A largely helical surface that mixes acidic side chains with aliphatic ones and a methionine poses an awkward problem: a binder has to cover the nonpolar groups without stranding the carboxylates away from water or a hydrogen-bond partner. Here that surface belonged to an Hpt domain-containing protein from Aliikangiella, and the binder was an antibody Fv.

Target sequence: MSELLDEQVVNELKDIMGDDLGVLMETFITDSHDKINELESIIYGADNDAIRRLAHSLKGSSKNIGANQLADKCERLEHDARNEKLGDRQAYFDAICESFDLTKTGIEGLLQS

Starting Fv: VH: QVQLVQSGAEVKKPGSSVKVSCKASGGTVDSSGFSWVRQAPGQGLEWMGWILRKSGVTNYAQKFQGRVIITADESSNTAYMELNSLKSEDTAVYYCAKYFRDSDGSSSSSADLALDIWGQGTMVTVSS VL: DIVLTQTPLSLPVSLGDQASISCRSSQSVVYSSGVNALHWYLQKPGQSPKLLIYKVSNRFSGVPDRFSGSGSGTDFTLKISRVEAEDLGVYFCSQSDYTLALTFGAGTKLELK

Co-folded model of the target and the binder:
Amino acid sequence: MSELLDEQVVNELKDIMGDDLGVLMETFITDSHDKINELESIIYGADNDAIRRLAHSLKGSSKNIGANQLADKCERLEHDARNEKLGDRQAYFDAICESFDLTKTGIEGLLQS
Amino acid sequence: QVQLVQSGAEVKKPGSSVKVSCKASGGTVDSSGFSWVRQAPGQGLEWMGWILRKSGVTNYAQKFQGRVIITADESSNTAYMELNSLKSEDTAVYYCAKYFRDSDGSSSSSADLALDIWGQGTMVTVSS
Amino acid sequence: DIVLTQTPLSLPVSLGDQASISCRSSQSVVYSSGVNALHWYLQKPGQSPKLLIYKVSNRFSGVPDRFSGSGSGTDFTLKISRVEAEDLGVYFCSQSDYTLALTFGAGTKLELK
């Protein structure tokens, strides 16, 4: 559970957001889902800079809520896209989707407790 | 009574960097979140970014991505804002401010990102 | 990004007048409380901004009751029932988005005729 969301980040966010932490987390889920759908549409394409920008965006929003595992997966994709060294594109996409699903489960558990 | 005391005015050349400090003093600092806001002469307020001071997590306004670095040193109760590659357009007063949490309120009283305590401001002048 | 449009940009008054300042947001941001995260600040000449009204209508500690805020959705109003000399200055509205990013209106200068 703590590896899905950084407890210190979550506690600090709750300090400034109070009960509105749920709105921030639900917005993250919605925006990340849209970014992952966009990633699916471009991940096999030739535009490495578009892939890099999208991975960078998802990495940033993941860090902002303490989703460090998801941020790490996005950073790997960003790095390899920047260097034009994308290998198994399905593996990048699957890793991000899996980590997002785990993060979403962690958020849902946080908001229900 | 918590106060935010900022470092003094600076005069910088284009292309250089500036680092402004913001020290919290005069009481217990319970807010984890701080923002930096600037105001060019005769202009409005422009948000630059926030920091969660314990974790060090930051979020920057798009305009400043790649040029701004916000950090915090919890042991000294001090936050810093560094702006690189300065241009004349960066001439402004730079404020730090902390997020308000309504102590009267219960669950819904976070004040939703209102900034209740502001530093005195630091004038940064960028001129050749 | 949220855009806040304040009107008027300059509001000349006589002492004792009623004053009304508008803030229109390009996007409604409503937190779990059901109230918009819309705040008002006053910046007097040569001073830092001071929090005046938070969450649309809540007066910050020490703010006189001649100040009132109202509105919902995208349209918000700050009213001063009887302007005093210490009320002169620039009024800014502010709203956050769901990523904790802040936006400020351009300001309304309340000044003597």
């Amino acid at each position: 559970m703590s590896e899905l969301l950084d407890e210190q980040v979550v506690n600090e966010l709750k300090d400034i957001m109070g009960d509105d932490l749920g709105v921030l987390m639900e917005t993250f889920i919605t925006d990340s889902h849209d970014k992952i759908n966009e990633l699916e549409s471009i991940i096999y394409g030739a535009d490495n800079d578009a892939i890099r920008r999208l991975a960078h965006s998802l990495k940033g929003s993941s860090k902002n809520i303490g989703a460090n595992q998801l941020a790490d997966k996005c950073e790997r994709l960003e790095h390899d896209a920047r260097n034009e060294k994308l290998g198994d594109r399905q593996a990048y996409f699957d890793a991000i989707c899996e980590s997002f699903d785990l993060t979403k489960t962690g958020i849902e558990g946080l908001l229900q407790s | 009574q918590v106060q935010l005391v900022q470092s003094g005015a600076e005069v910088k050349k284009p292309g250089s960097s500036v680092k402004v400090s913001c020290k919290a003093s005069g009481g217990t600092v319970d807010s984890s979140g701080f923002s930096w806001v600037r105001q060019a002469p005769g202009q409005g307020l422009e948000w630059m970014g926030w920091i969660l001071r314990k974790s060090g997590v930051t979020n920057y306004a798009q305009k400043f991505q790649g040029r701004v670095i916000i950090t915090a040193d919890e042991s000294s109760n001090t936050a810093y804002m560094e702006l690189n590659s300065l241009k004349s357009e960066d001439t402004a007063v730079y404020y730090c401010a902390k997020y308000f949490r309504d102590s009267d309120g219960s669950s819904s009283s976070s004040a939703d990102l209102a900034l209740d305590i502001w530093g005195q401001g630091t004038m940064v002048t960028v001129s050749s | 990004d949220i855009v806040l449009t304040q009107t008027p940009l300059s509001l000349p008054v006589s002492l004792g007048d009623q004053a009304s300042i508008s803030c229109r947001s390009s996007q409604s941001v409503v937190y779990s409380s059901g109230v918009n995260a819309l705040h008002w600040y006053l910046q007097k000449p040569g001073q830092s901004p001071k929090l005046l009204i938070y969450k649309v209508s809540n007066r910050f500690s020490g703010v006189p009751d001649r100040f009132s805020g109202s509105g919902s959705g995208t349209d918000f109003t700050l009213k001063i029932s009887r302007v005093e000399a210490e009320d002169l200055g620039v009024y800014f509205c502010s709203q956050s988005d769901y990523t904790l990013a802040l936006t400020f209106g351009a300001g309304t200068k309340l000044e003597l005729k």

Every structure was a model, and every effect on binding came from computation rather than experiment. Numbering runs sequentially along each chain. Substitutions are always in the binder, whose residues are labelled VH or VL; other residues are the target's. The starting Fv served as the first lead.

## Trial 1: VH S32M and S55G

VH S32, in CDR-H1, lay against E12 and D15. VH S55, in CDR-H2, touched Q8 and hydrogen-bonded to E12 through both backbone and side chain. With S32M and S55G, the predicted affinity fell sharply, and the pair was discarded.

The variant could not be placed reliably on the target. Glycine removes a hydroxyl that served E12, and methionine may have crowded the same glutamate, but their effects could not be separated.

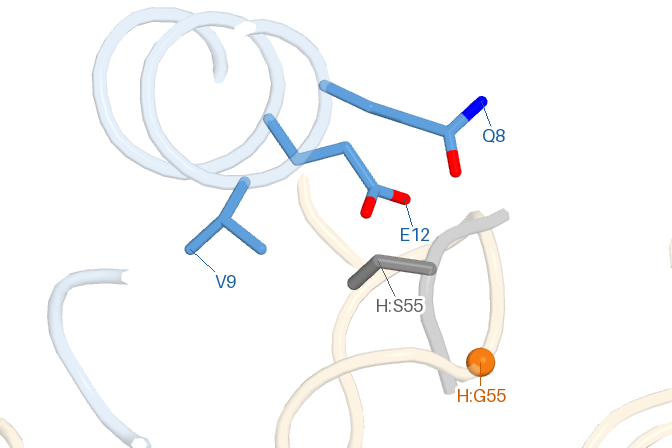
VH S55G, with the variant laid onto the earlier pose near Q8, V9 and E12; old side chains are gray, new ones orange and target residues blue. The close-ups each come from a single predicted structure, whose polar contacts are dashed; a bond that most other predictions lack is treated as absent in the text.

## Trial 2: VH S107R and S110T

In CDR-H3, VH S107 made a main-chain hydrogen bond with D19, and VH S110 bonded to the backbone of M17. Changing them to arginine and threonine had essentially no net effect on predicted binding, and the current lead stayed.

The arginine found no stable partner, and the threonine only grazed I16, M17 and D20. Either the lost bonds mattered little, or a new salt bridge from VH R101 to D15 helped offset them.

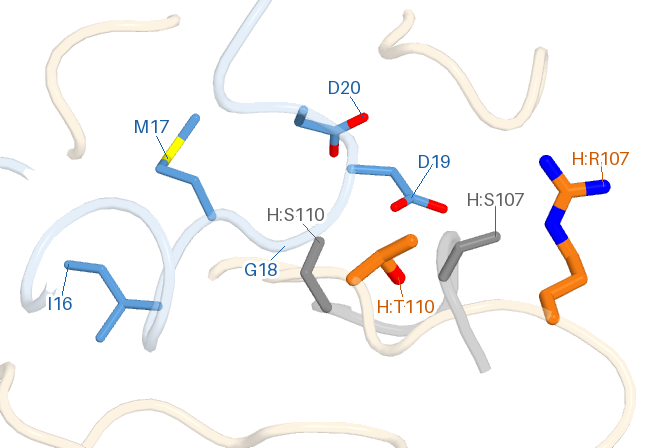
VH S110T and S107R beside the target stretch from I16 to D20.

## Trial 3: VH S31R, R53L and S110K

VH S31 brushed I16, VH R53 bonded to E12 through its backbone, and VH S110 still held the backbone of M17. All told, the S31R, R53L and S110K variant was predicted to bind more weakly, and was dropped.

The leucine kept the backbone bond. The new arginine and lysine merely skimmed D15 and D19, while VH S32 lost its packing with E12 and VL Y31 lost V23. Positive charge near these carboxylates apparently bought little when no salt bridge formed.

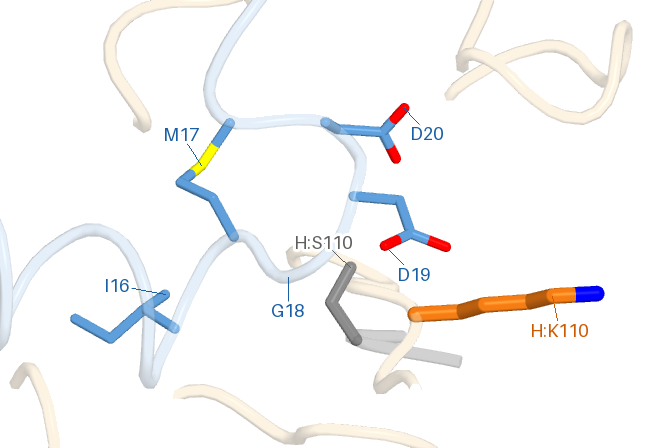
VH S110K with target I16, M17, G18, D19 and D20.

## Trial 4: VH S31D with VL Y31F and S32T

VH S31 was marginal, whereas in CDR-L1, VL Y31 covered M17, D20 and V23 and VL S32 hydrogen-bonded to D20. The computed verdict on these substitutions was little or no change, so none was kept.

Phenylalanine covered the same residues, suggesting that the tyrosine hydroxyl was dispensable. Threonine preserved the bonds to D20 and added one to the D19 backbone, while the aspartate made no lasting contact. Elsewhere, VH R101 lost its bond to the D15 backbone.

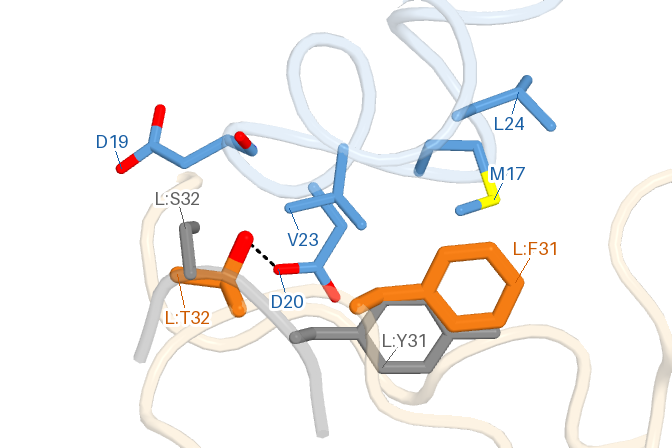
VL Y31F and S32T among target M17, D19, D20, V23 and L24.

## Trial 5: VH D30L and VL Y31S

VH D30 only brushed D15, while VL Y31 spread its ring over M17, D20 and V23. Set against the current lead, the D30L and Y31S variant was predicted to bind about equally, and was not adopted.

The leucine remained peripheral, and the serine scarcely reached D20. Meanwhile VH R101 formed a salt bridge with D15 and VH L113 met I16. Those contacts may have compensated, but the ring was evidently not essential in this model.

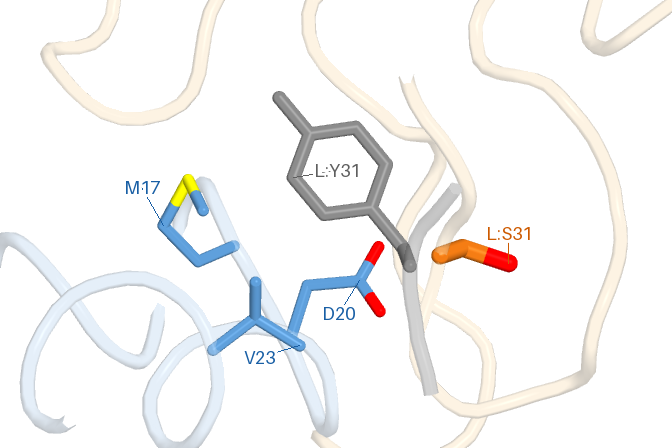
VL Y31S facing target M17, D20 and V23.

## Trial 6: VH S31N, S55F, S107N and L113F

VH S31 grazed I16, VH S55 engaged Q8 and E12, VH S107 bonded to the D19 backbone, and VH L113 rested on M17. With all four replaced, the modelled affinity dropped steeply, and the current lead stood.

No trustworthy complex emerged. As in trial 1, VH S55 had lost its hydroxyl, which made it a reasonable suspect, though any of the other substitutions could have contributed.

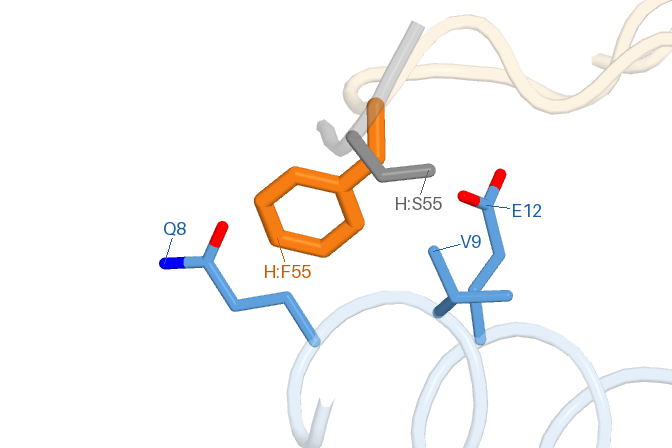
VH S55F near target Q8, V9 and E12.

## Trial 7: VH L52F and VL V30A

VH L52, in CDR-H2, sat against E12 and L13, and VL V30 lightly touched V23. The L52F and V30A substitutions brought a predicted enhancement of binding, and this variant became the current lead.

The phenylalanine kept both neighbours and extended to V9 and I16, whereas the alanine made no persistent contact. A broad ring suits that nonpolar helix face and was the likelier contributor, although it was not tested alone. The interface also shifted: VH L113 traded M17 for I16, VH R101 paired with D15, and CDR-L1 lost some contact with D20.

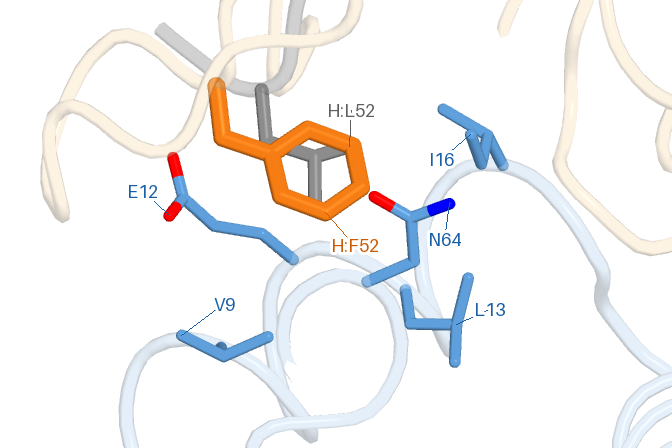
VH L52F with target V9, E12, L13, I16 and N64.

## Trial 8: VH R53T, Y99F and L113F with VL A30V

VH R53 made its backbone bond to E12, VH Y99 and VH L113 both leaned on I16, and VL A30 had no stable contact. Taken together, the substitutions were predicted to strengthen binding, and all were carried forward, restoring the original VL V30.

VH T53 retained the backbone bond, VH F99 stayed on I16, and VH F113 spanned I16 and M17. The valine remained out of steady contact. More aromatic cover with one less hydroxyl plausibly suited this greasy patch. Its presence here also showed that L113F was tolerable, at least in a different context from trial 6.

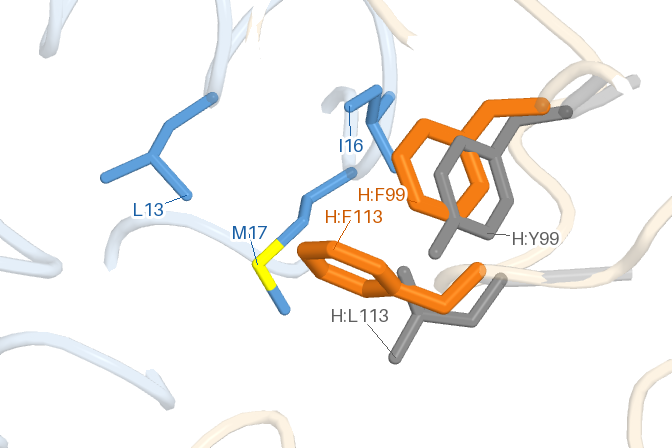
VH L113F and Y99F around target L13, I16 and M17.

## Trial 9: VH R101L, S106D and S107D

By now VH R101 only skimmed D15, and neither VH S106 nor VH S107 held a steady contact. The prediction for R101L, S106D and S107D was a gain, giving a new current lead.

The leucine settled against D15 and I16, probably extending the nonpolar cover. VH D106 made no regular contact and VH D107 just grazed G18 and D19, so the contacts did not explain any benefit from the aspartates. Elsewhere, VH N59 met N64, and VH S110 and VL Y31 engaged D20.

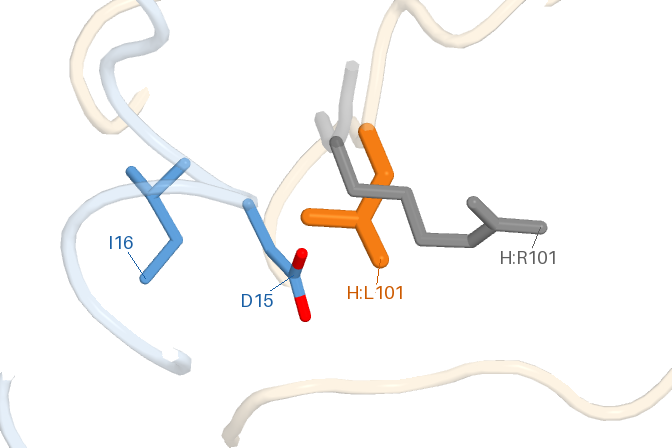
VH R101L beside target D15 and I16.

## Trial 10: VH S32N, T53G and V57P with VL Y98S

VH S32 touched E12 and I16 and hydrogen-bonded to D15, and VH T53 bonded to E12. VH V57 brushed V9, K63 and N64, while VL Y98 rested on T27. Compared with the current lead, this variant was predicted to bind far more weakly, and was rejected.

Its placement on the target was too uncertain to read contacts from. Glycine and proline together could have reshaped CDR-H2, but the changes at VH S32 and VL Y98 were also possible causes.

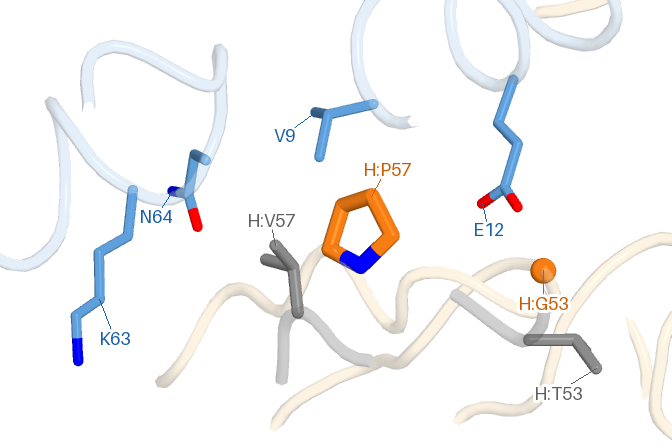
VH V57P and T53G near target V9, E12, K63 and N64.

## Trial 11: VH L101R and S108D

VH L101 covered D15 and I16, and VH S108 lay at the fringe near D19. With L101R and S108D, the computed affinity fell, so the current lead was retained.

The arginine formed a salt bridge with D15 but gave up I16, and the aspartate had no consistent partner. Alongside trial 9, this suggested that covering I16 was worth more than an ion pair, which must pay for desolvating both charges. The extra acid near D19 could also have hurt.

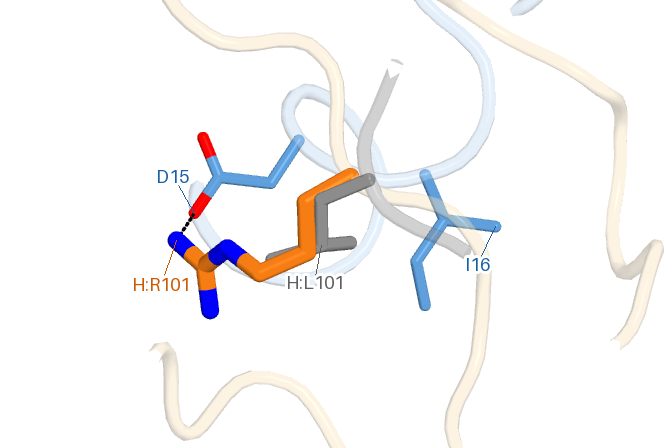
VH L101R with target D15 and I16.

## Trial 12: VH V57Y and D112L

VH V57 lightly touched V9, K63 and N64. VH D112 made a main-chain bond with I16 and sat against D20 despite their like charges. Substituting tyrosine and leucine severely impaired predicted binding, and neither was kept.

Locally both looked attractive: the tyrosine contacted K63 and hydrogen-bonded to N64, and the leucine kept the main-chain bond, removed the repulsion and reached M17. However, VH W50 lost N64, VH F52 lost V9 and VH S32 lost I16. The bulkier residues may have displaced better packing.

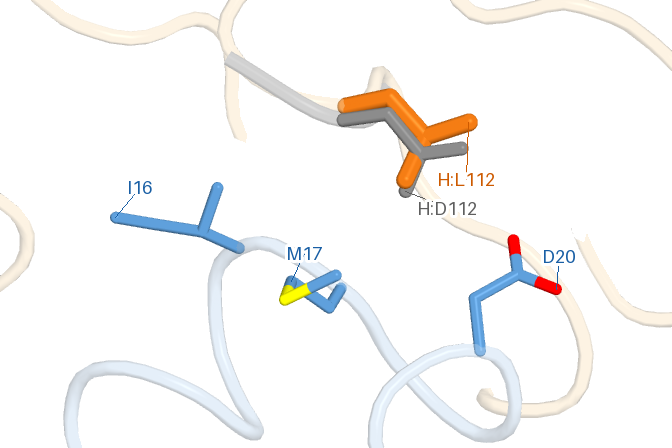
VH D112L among target I16, M17 and D20.

## Trial 13: VH S32P and VL Y31R

VH S32 hydrogen-bonded to D15 while touching E12 and I16, and VL Y31 lay across M17, D20, V23 and L24. Overall, the S32P and Y31R variant was expected to bind much more weakly, and was set aside.

Proline kept the packing but lost the hydrogen bond, and arginine touched only D20, without a salt bridge. VH T53 also lost its bond to E12, and VH L101 lost I16. Since serine had been tolerated at VL 31 earlier, the proline or the new charge seemed a likelier cause than loss of the ring alone.

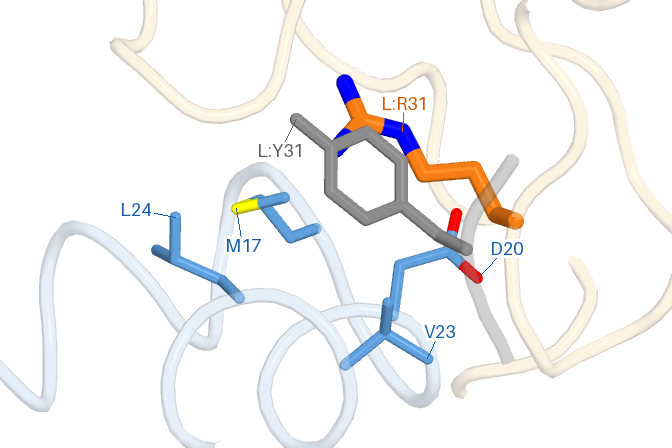
VL Y31R facing target M17, D20, V23 and L24.

## Trial 14: VH D107N and F113Y

VH D107 grazed G18 and D19, and VH F113 covered I16 and M17. The predicted result of D107N and F113Y was a large loss, leaving the current lead in place.

The tyrosine kept the same neighbours and the asparagine still brushed G18, so these contacts hardly explained the size of the effect. A hydroxyl forced into nonpolar surroundings could be costly, but asparagine at VH 107 had also been present in trial 6 and could not be cleared.

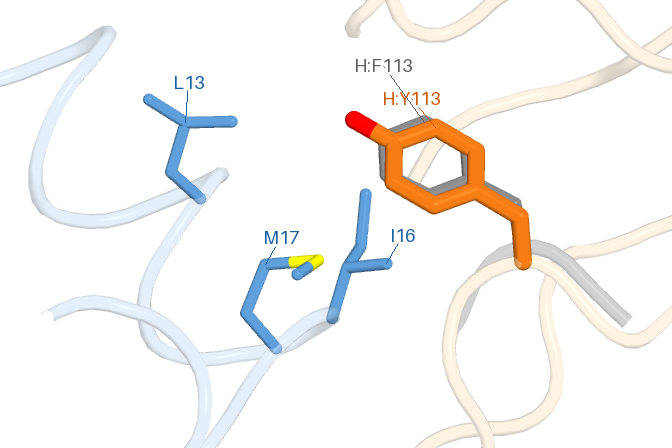
VH F113Y with target L13, I16 and M17.

## The final design and what the site wants

The best design came from trial 9 and was predicted to bind far better than the start, with a confidently modelled interface. It carried VH L52F, R53T, Y99F, R101L, S106D, S107D and L113F, with VL back at its original sequence.

Final Fv: VH: QVQLVQSGAEVKKPGSSVKVSCKASGGTVDSSGFSWVRQAPGQGLEWMGWIFTKSGVTNYAQKFQGRVIITADESSNTAYMELNSLKSEDTAVYYCAKFFLDSDGDDSSSADFALDIWGQGTMVTVSS VL: DIVLTQTPLSLPVSLGDQASISCRSSQSVVYSSGVNALHWYLQKPGQSPKLLIYKVSNRFSGVPDRFSGSGSGTDFTLKISRVEAEDLGVYFCSQSDYTLALTFGAGTKLELK

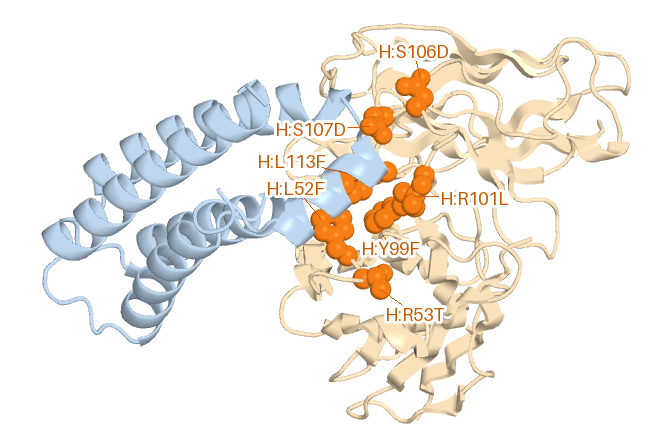
The whole final complex, with the target pale blue, the binder pale orange and side chains that differ from the start as orange spheres.

The predictions favored nonpolar cover centred on I16: phenylalanine at VH 52 reaching V9 and L13, phenylalanines at VH 99 and VH 113, the latter also covering M17, and leucine at VH 101. VL Y31 and VL L100 continued that cover toward V23 and L24, though VL 31 had tolerated phenylalanine and serine in the starting background.

Around the acids, the models favored small hydroxyl side chains and backbone hydrogen bonds. VH 53 to VH 55 held E12, and VH S32 held D15. VH S110, VL S32 and VL S33 surrounded D20, which also made a salt bridge with VL K55.

The predictions argued against replacing VH S32 or VH S55, adding a hydroxyl at VH 113, enlarging VH 57 and VH 112 together, or introducing positive charges simply because the target is acidic. Every trial combined substitutions, so these preferences remain inferences about individual positions.